Scientist: The chemical problem here is a surface where oily and aromatic side chains lie among polar and charged ones. A binder has to cover the former without stripping water from the latter and leaving them unpartnered. Our target is a Rieske domain-containing protein from Nitrososphaerota, possibly just one domain of it, and the binder is a 91-residue helical miniprotein.

Target sequence: MLYPVCKIDDIKDNSMMLFKINHNGKILDIIIGKINQKLFACNNHCPHMGASLSKSELIPQDNRIICYLHDFEYDLFSGKLMKIPEQWQSQNQEWKKSGNLILYKVIESDDGRLSVDIH

Starting binder: MIKEIYEEFKKLAEEAKKLEGEERKKVLEKMVYAIDQLLELIHELGFSKEIKKDLLSVLFKAEDVYANLLSAEAIEKVNERLAKVYKKIMQ

The two are predicted to dock like this:
Amino acid sequence: MLYPVCKIDDIKDNSMMLFKINHNGKILDIIIGKINQKLFACNNHCPHMGASLSKSELIPQDNRIICYLHDFEYDLFSGKLMKIPEQWQSQNQEWKKSGNLILYKVIESDDGRLSVDIH
Amino acid sequence: MIKEIYEEFKKLAEEAKKLEGEERKKVLEKMVYAIDQLLELIHELGFSKEIKKDLLSVLFKAEDVYANLLSAEAIEKVNERLAKVYKKIMQ
Repeated sequence: MLYPVCKIDDIKDNSMMLFKINHNGKILDIIIGKINQKLFACNNHCPHMGASLSKSELIPQDNRIICYLHDFEYDLFSGKLMKIPEQWQSQNQEWKKSGNLILYKVIESDDGRLSVDIH
Repeated sequence: MIKEIYEEFKKLAEEAKKLEGEERKKVLEKMVYAIDQLLELIHELGFSKEIKKDLLSVLFKAEDVYANLLSAEAIEKVNERLAKVYKKIMQ
């Protein structure tokens, strides 16, 4: 299903916006943004422990988002976990587990309207 | 709210030192959660990145104690580190 969200020019480069979408009776929190003029869309909940990614910072140089709560970094175009804080890399296995970002396709019409595709 | 969460952490630390095995691990998990609550609050209240990094460092040590079920001495070191960060937060 395609859900209209905004115009592409409503999103500043290297920024994101939070949208609440009613998909089949469930409210999905989705962030939609730009990194170096390239569009991305993902679920707002950090795969680690559910923190709101809309409160987080983008890292345009690496096409990543860094979760504000625990500093887990995810690639915005593959969804993969790319980095965790160095202190956790060596020993702590259970608590540092994370999945990948849930990504969505963003579709731009000829007149600059954006829609998100949610299955 | 910061003070209340900090005081609860201190109670949990004293409780954890007296326990062993699975019972200690359950209390350690609550201690980790308390630090997560503090992280959320300092972010909402706009505290500096330096305070956040200090608190995240305490969280990493608490996770290590929890994951490896470390000694009462290790628990007390986490407690002492959190006290230092708390002092900075309350200034």

Colleague: Every structure and every effect on binding here comes from computation, not experiment. The starting binder, our first parent sequence, has no reliable predicted placement on the target.

Scientist: How does the binder variant Asp36Thr+Lys53Asn+Phe60His fare against that parent?

Colleague: It is predicted to fare worse. These substitutions in helices 2 and 3 remove charges and make an aromatic position more polar, but neither design docks convincingly, so contacts cannot explain the result.

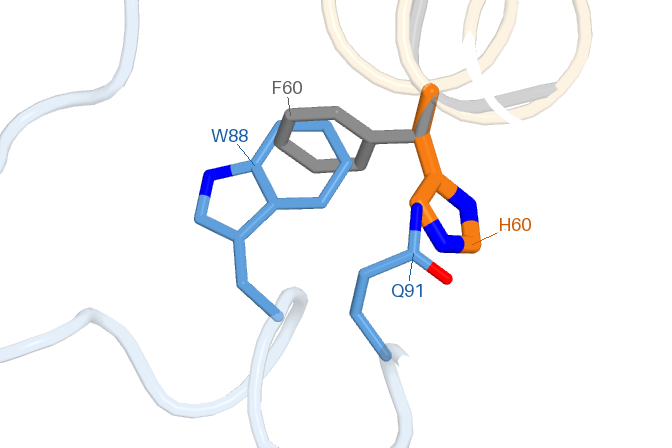
Phe60His near target Trp88 and Gln91, with the old binder laid onto the new pose, the old side chain gray, the new one orange and target residues blue. In every panel, a dashed line is a polar contact in that particular model; the discussion ignores those that don't recur across predictions.

Scientist: Is His43Trp worth pursuing for binding?

Colleague: No, predicted binding is worse. Helix 2 gains a larger ring, but the placement remains too uncertain to say why that hurts.

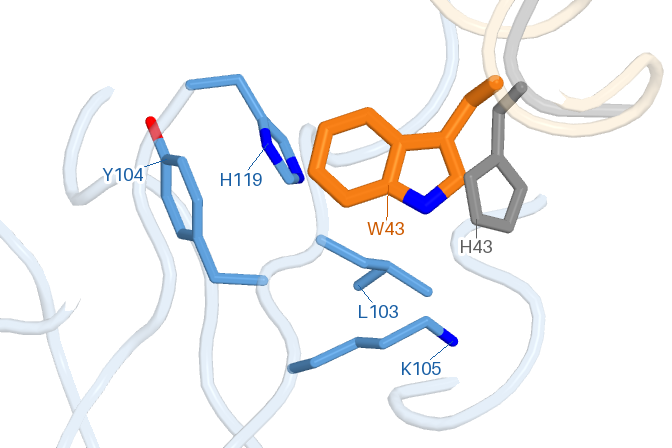
His43Trp near target Leu103, Tyr104, Lys105 and His119, with the old binder laid onto the new pose.

Scientist: Is the binder improved by Leu82Gly?

Colleague: It appears not; the prediction hardly changes. Glycine generally loosens a helix, here helix 4, but the binder is unsettled on the target either way. We keep the starting sequence.

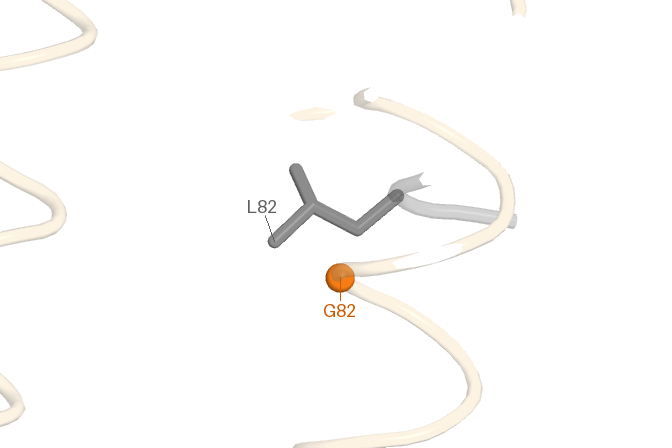
Leu82Gly, with no target residue close enough to draw.

Scientist: Would it bind better or worse after Glu63Met?

Colleague: Better, by prediction. A credible pose emerges, with binder Met63 in helix 3 resting on target Trp95. A flexible, nonpolar side chain suits an indole ring, which plausibly helps settle this arrangement. This becomes the parent sequence.

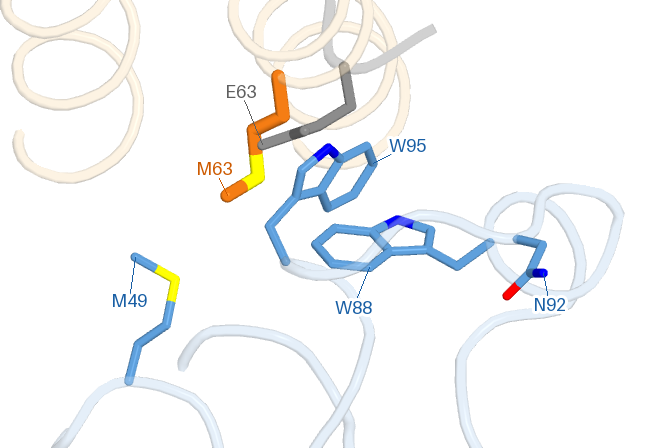
Glu63Met with target Met49, Trp88, Asn92 and Trp95.

Scientist: How does Lys53Phe+Leu59Tyr+Phe60Arg compare?

Colleague: It fares far worse in the model, with no dependable pose. In the parent's helix 3, Lys53 grazes target Gln87, Leu59 meets target Trp88, and Phe60 lies against target Gln87, Trp88 and Trp95. Putting a charge into that aromatic patch may be costly, though no substitution is isolated.

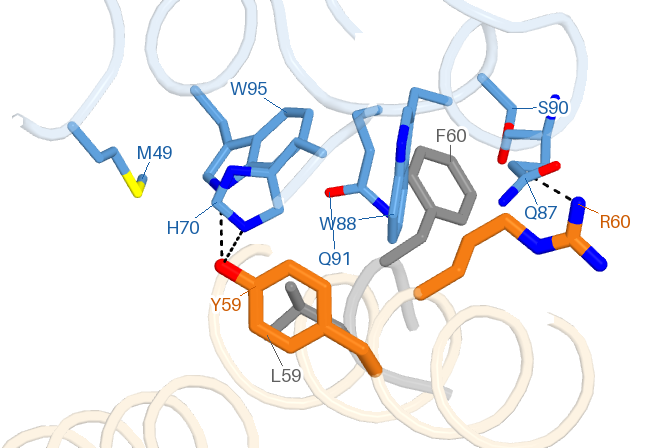
Phe60Arg and Leu59Tyr with target Met49, His70, Gln87, Trp88 and Trp95.

Scientist: Is Lys61Met worth pursuing?

Colleague: Not for binding on this parent; the prediction is about the same. Neither side chain at this helix 3 position touches the target consistently, so we keep lysine.

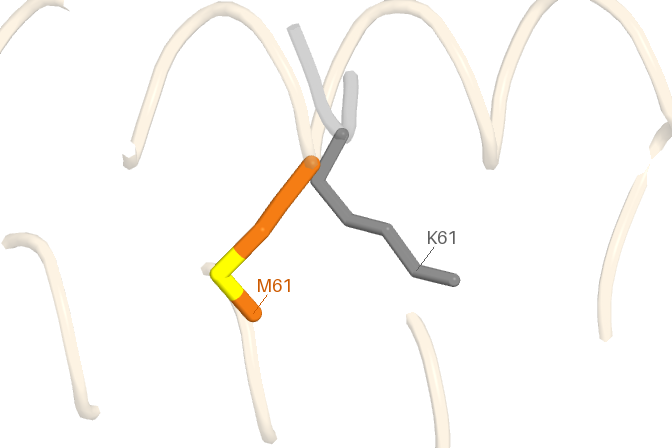
Lys61Met, with no target residue within drawing range.

Scientist: Does Leu39Asn+Lys53Leu+Phe60Tyr improve the binder?

Colleague: It appears not; predicted binding worsens sharply and the placement becomes uncertain. The parent's Leu39 brushes target Leu69 and His70, while its Lys53 only skims target Gln87. Asparagine at 39 and a hydroxyl on ring 60 both bring polar groups to packing positions, which could be the trouble.

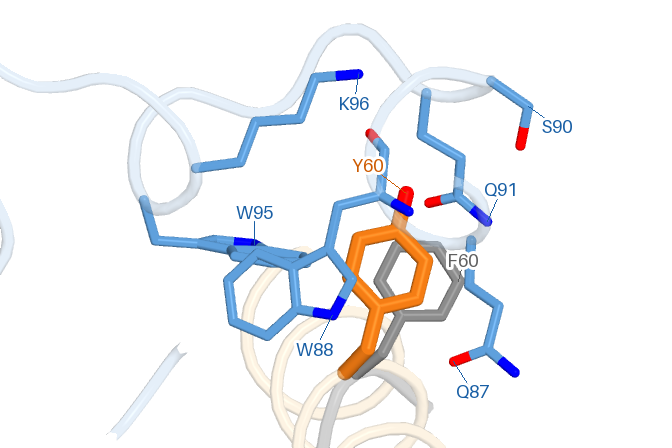
Phe60Tyr laid onto the parent's pose, near target Gln87, Trp88, Gln91 and Trp95.

Scientist: Better or worse after Lys52Tyr+Met63Val?

Colleague: Much worse, the model suggests, and the docking is no longer trustworthy. Binder Lys52, in helix 3, forms a salt bridge with target Asp71 and a hydrogen bond to the backbone of target Tyr68. Tyrosine cannot supply that charge, and valine may be too short to reach target Trp95. Either could contribute.

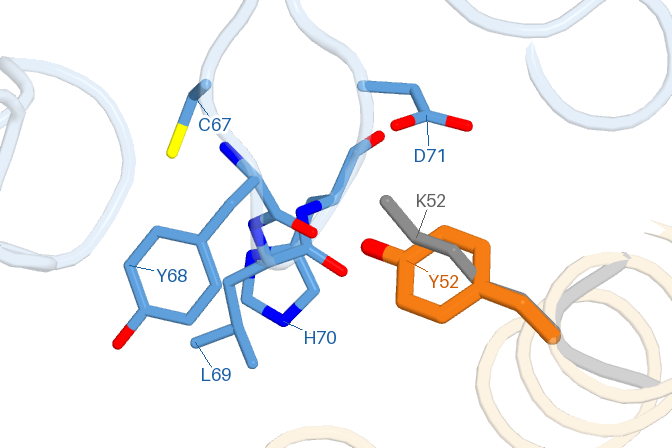
Lys52Tyr laid onto the parent's pose, beside target Tyr68, Leu69, His70 and Asp71.

Scientist: How does Asp36Ile+Leu39Ile+Asp64Pro fare?

Colleague: Far worse, computationally, without a settled pose. Isoleucine cannot make binder Asp36's hydrogen bond to target His70, and it changes the shape at 39. Binder Asp64 only grazes target Gln93 and Trp95, but proline there could distort the end of helix 3.

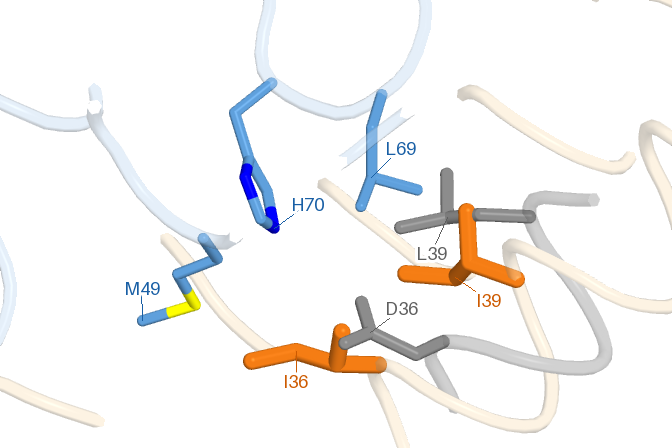
Asp36Ile and Leu39Ile with target Met49, Leu69 and His70.

Scientist: Is Glu40Gln+Lys52Trp+Phe60Met+Ala67Tyr worth pursuing?

Colleague: No, it is expected to bind far worse, and no clear pose survives. Binder Glu40, in helix 2, pairs with target Lys55, hydrogen-bonds to target Tyr68, and packs against that ring and target Leu69. The variant removes the charges at 40 and 52, drops the ring at 60, and enlarges loop residue 67 beside target Gln93 and Trp95. The blame cannot be divided.

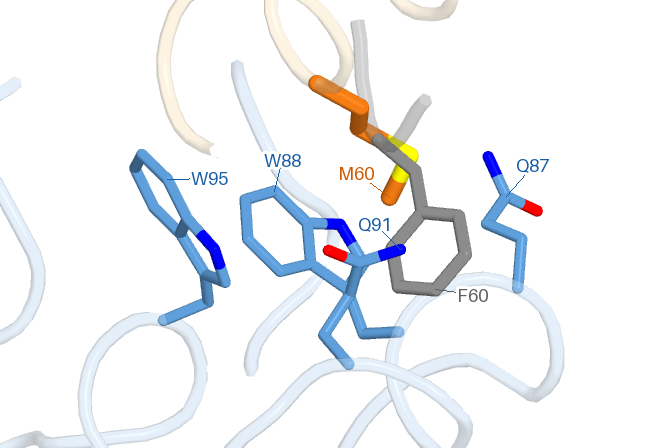
Phe60Met with target Gln87, Trp88, Gln91 and Trp95.

Scientist: Is the binder improved by Ser57Asn+Leu59Phe+Asp64Phe?

Colleague: It appears so in the prediction, making this the new parent. Binder Asn57 hydrogen-bonds to target Gln87, which serine only brushed. Binder Phe59 reaches target His70, and Phe64 leans on target Gln91. Binder Phe60 also gains target Pro85, while it and Met63 leave target Trp95. Helix 3 seems to reseat itself with broader aromatic cover, and the credit belongs to the set.

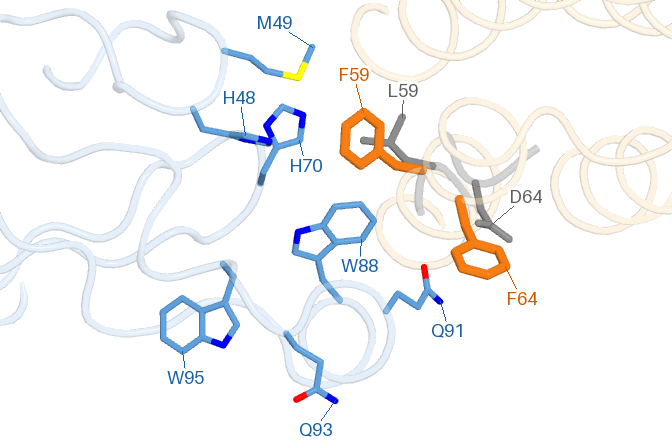
Leu59Phe and Asp64Phe with target His48, Met49, His70, Trp88, Gln91 and Trp95.

Scientist: Would binding be better or worse after Asp36Ser+His43Phe+Phe59Tyr+Phe64Asp?

Colleague: Far worse, as modelled, with the placement in doubt. The parent's Asp36 and Phe59 both engage target His70, its His43 rests on target Tyr68, and its Phe64 on target Gln91. Serine may fall short of the hydrogen bond, while positions 59 and 64 both turn more polar. These are only candidate causes.

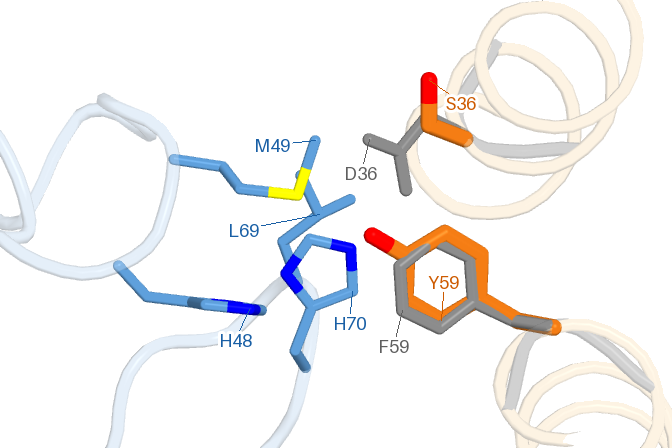
Phe59Tyr and Asp36Ser laid onto the parent's pose, near target His48, Met49, Leu69 and His70.

Scientist: How does Asp36Asn+His43Phe+Met63Glu compare with the parent?

Colleague: It is predicted to fare better, and we carry it forward. Binder Asn36 keeps the hydrogen bond to target His70 without needing a charge. Binder Phe43 covers target Lys55 as well as Tyr68, and binder Glu44 gains a salt bridge to that lysine. Restored Glu63 packs against target Trp88, as methionine does in the parent, so methionine now looks dispensable. His43Phe also appears in the previous variant, which shows how much its companions matter.

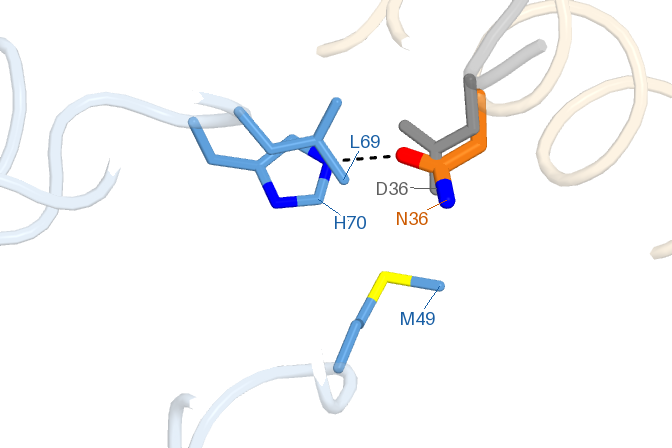
Asp36Asn with target Met49, Leu69 and His70.

Scientist: Is Leu41Ile+Glu44Asp+Ala62Leu+Tyr66Asp worth pursuing?

Colleague: Yes, modelled binding is better, so it becomes the parent. Of these binder positions only 44 steadily touches the target, and the shorter acid retains the salt bridge to target Lys55. Elsewhere, target Trp88 trades binder Phe59 and Glu63 for packing and a hydrogen bond with Asn57, while binder Phe60 gains target Phe72. The benefit may be indirect, through how the helices sit.

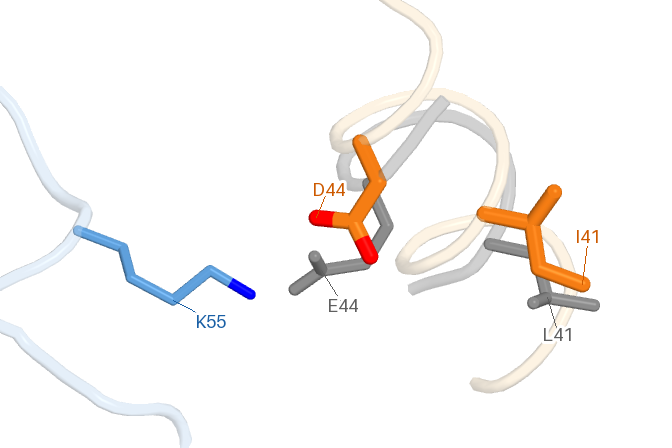
Glu44Asp and Leu41Ile with target Lys55.

Scientist: Does Glu40Asp+Phe60Trp+Lys61Glu+Glu63Asp improve it?

Colleague: It appears not; computed binding falls steeply and the pose is unreliable. A shorter acid at 40 may miss target Lys55 or Tyr68. Tryptophan may crowd the space that binder Phe60 fills among target Phe72, Pro85 and Trp88. Position 61 reverses its charge against that same Trp88, whereas binder Glu63 has only a glancing contact with target Met49 to lose.

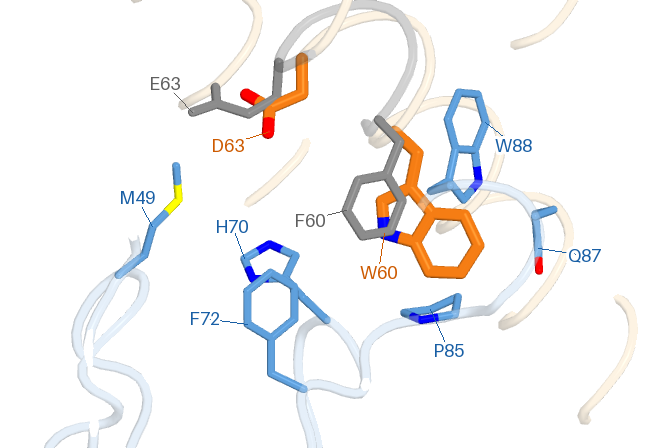
Phe60Trp and Glu63Asp laid onto the parent's pose, near target Met49, Phe72, Pro85 and Trp88.

Scientist: Better or worse after Lys61Met+Leu82Ala?

Colleague: Better, according to the model, and this is now the parent. Binder position 61, out of contact when methionine first appears there, now lies on target Trp88. Methionine keeps that packing without lysine's charge, a plausible advantage. Position 82 makes no lasting target contact, but an indirect contribution from alanine remains possible.

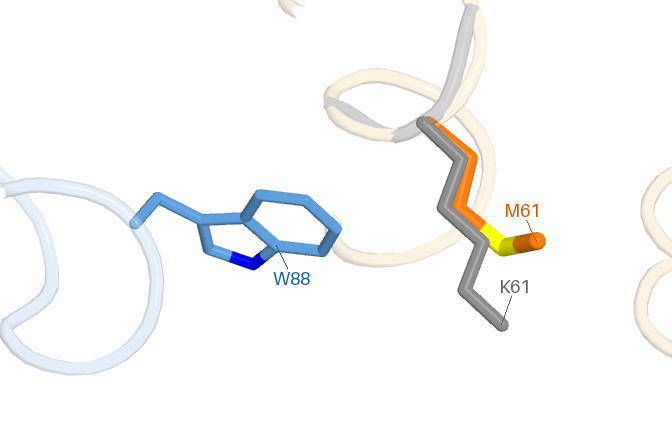
Lys61Met with target Trp88.

Scientist: How does Glu40Arg+Leu56Phe+Phe59Leu fare?

Colleague: Far worse, by prediction, with no convincing placement. Arginine puts a positive charge where the parent pairs with target Lys55. In helix 3, a ring may overfill Leu56's space against target His70 and Asp71, while leucine offers less surface than Phe59 to target His48, Met49 and His70.

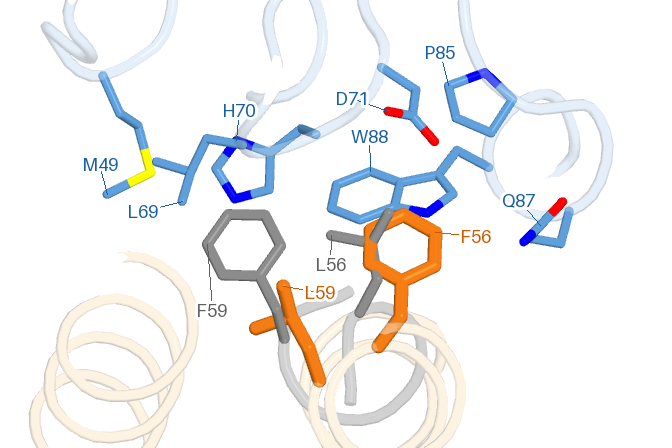
Leu56Phe and Phe59Leu with target Met49, Leu69, His70, Asp71 and Trp88.

Scientist: Is Glu40His+Leu56Tyr+Phe60Trp worth pursuing?

Colleague: No, it is predicted to bind much worse and has no secure pose. Histidine lacks the negative charge that complements target Lys55, and binder positions 56 and 60 both grow where the parent already packs. Lost pairing and crowding are both plausible.

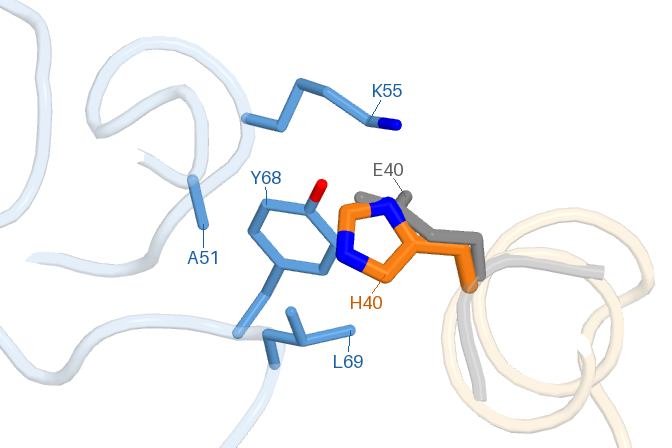
Glu40His laid onto the parent's pose, near target Ala51, Lys55, Tyr68 and Leu69.

Scientist: Is the binder improved by Glu40Ile?

Colleague: It appears not; predicted binding worsens. Binder Ile40 still touches target Leu69, but loses the salt bridge to target Lys55 and both the hydrogen bond and packing with target Tyr68. Since this substitution comes alone, it is good evidence that nonpolar bulk cannot replace glutamate here.

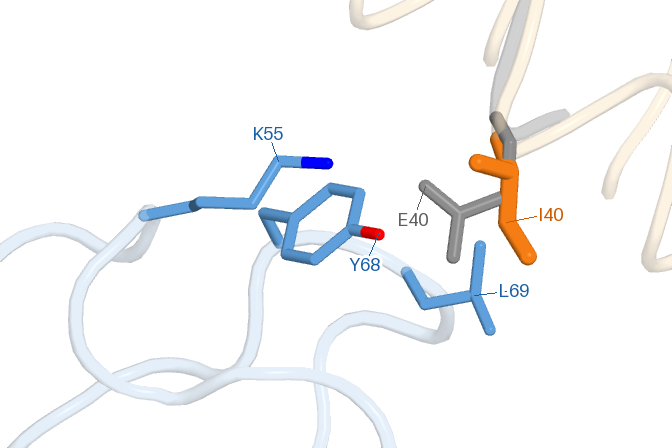
Glu40Ile with target Lys55, Tyr68 and Leu69.

Scientist: Which design is best overall?

Colleague: The one that takes on Lys61Met+Leu82Ala. It is predicted to bind far better than the start, with a confidently modelled interface. Altogether it carries Asp36Asn+Leu41Ile+His43Phe+Glu44Asp+Ser57Asn+Leu59Phe+Lys61Met+Ala62Leu+Asp64Phe+Tyr66Asp+Leu82Ala.

Final binder: MIKEIYEEFKKLAEEAKKLEGEERKKVLEKMVYAINQLLEIIFDLGFSKEIKKDLLNVFFMLEFVDANLLSAEAIEKVNERAAKVYKKIMQ

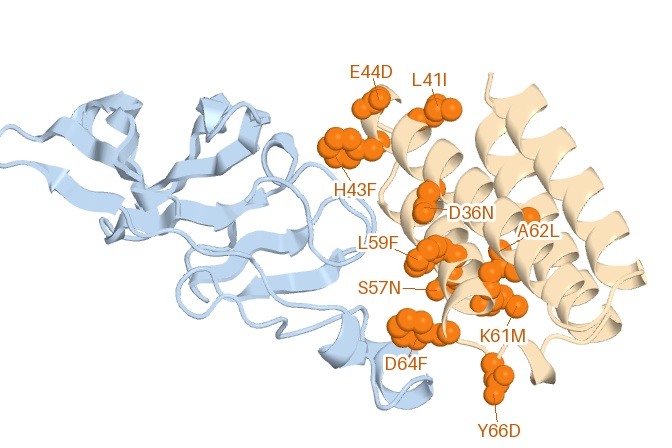
The whole final complex, with the target pale blue, the binder pale orange and side chains that differ from the start as orange spheres.

Scientist: So what does this target want from a binder?

Colleague: The predictions favor two helices with complementary jobs. Helix 2 supplies much of the polar pairing: Glu40 and Asp44 for target Lys55, Glu40 also for target Tyr68, and a hydrogen-bonding Asn36 for target His70. Beside them, binder Leu39 covers target Leu69, and Phe43 covers target Lys55 and Tyr68.

Helix 3 offers a positive Lys52 to target Asp71 and the Tyr68 backbone, and an amide, Asn57, to target Gln87 and Trp88. The rest is fitted nonpolar surface. Binder Leu56 meets target His70 and Asp71, and Met61 meets target Trp88. Phenylalanines sit at 59 against target His48, Met49 and His70, at 60 against target Phe72, Pro85 and Trp88, and at 64 against target Ile84, Trp88, Asn92 and Trp95.

The predictions argue most directly against giving up binder Glu40. They also disfavor removing the charge at 52, enlarging 56, making 59 more polar, replacing Phe60, or placing proline at 64, although those warnings come from combined substitutions and are less certain individually.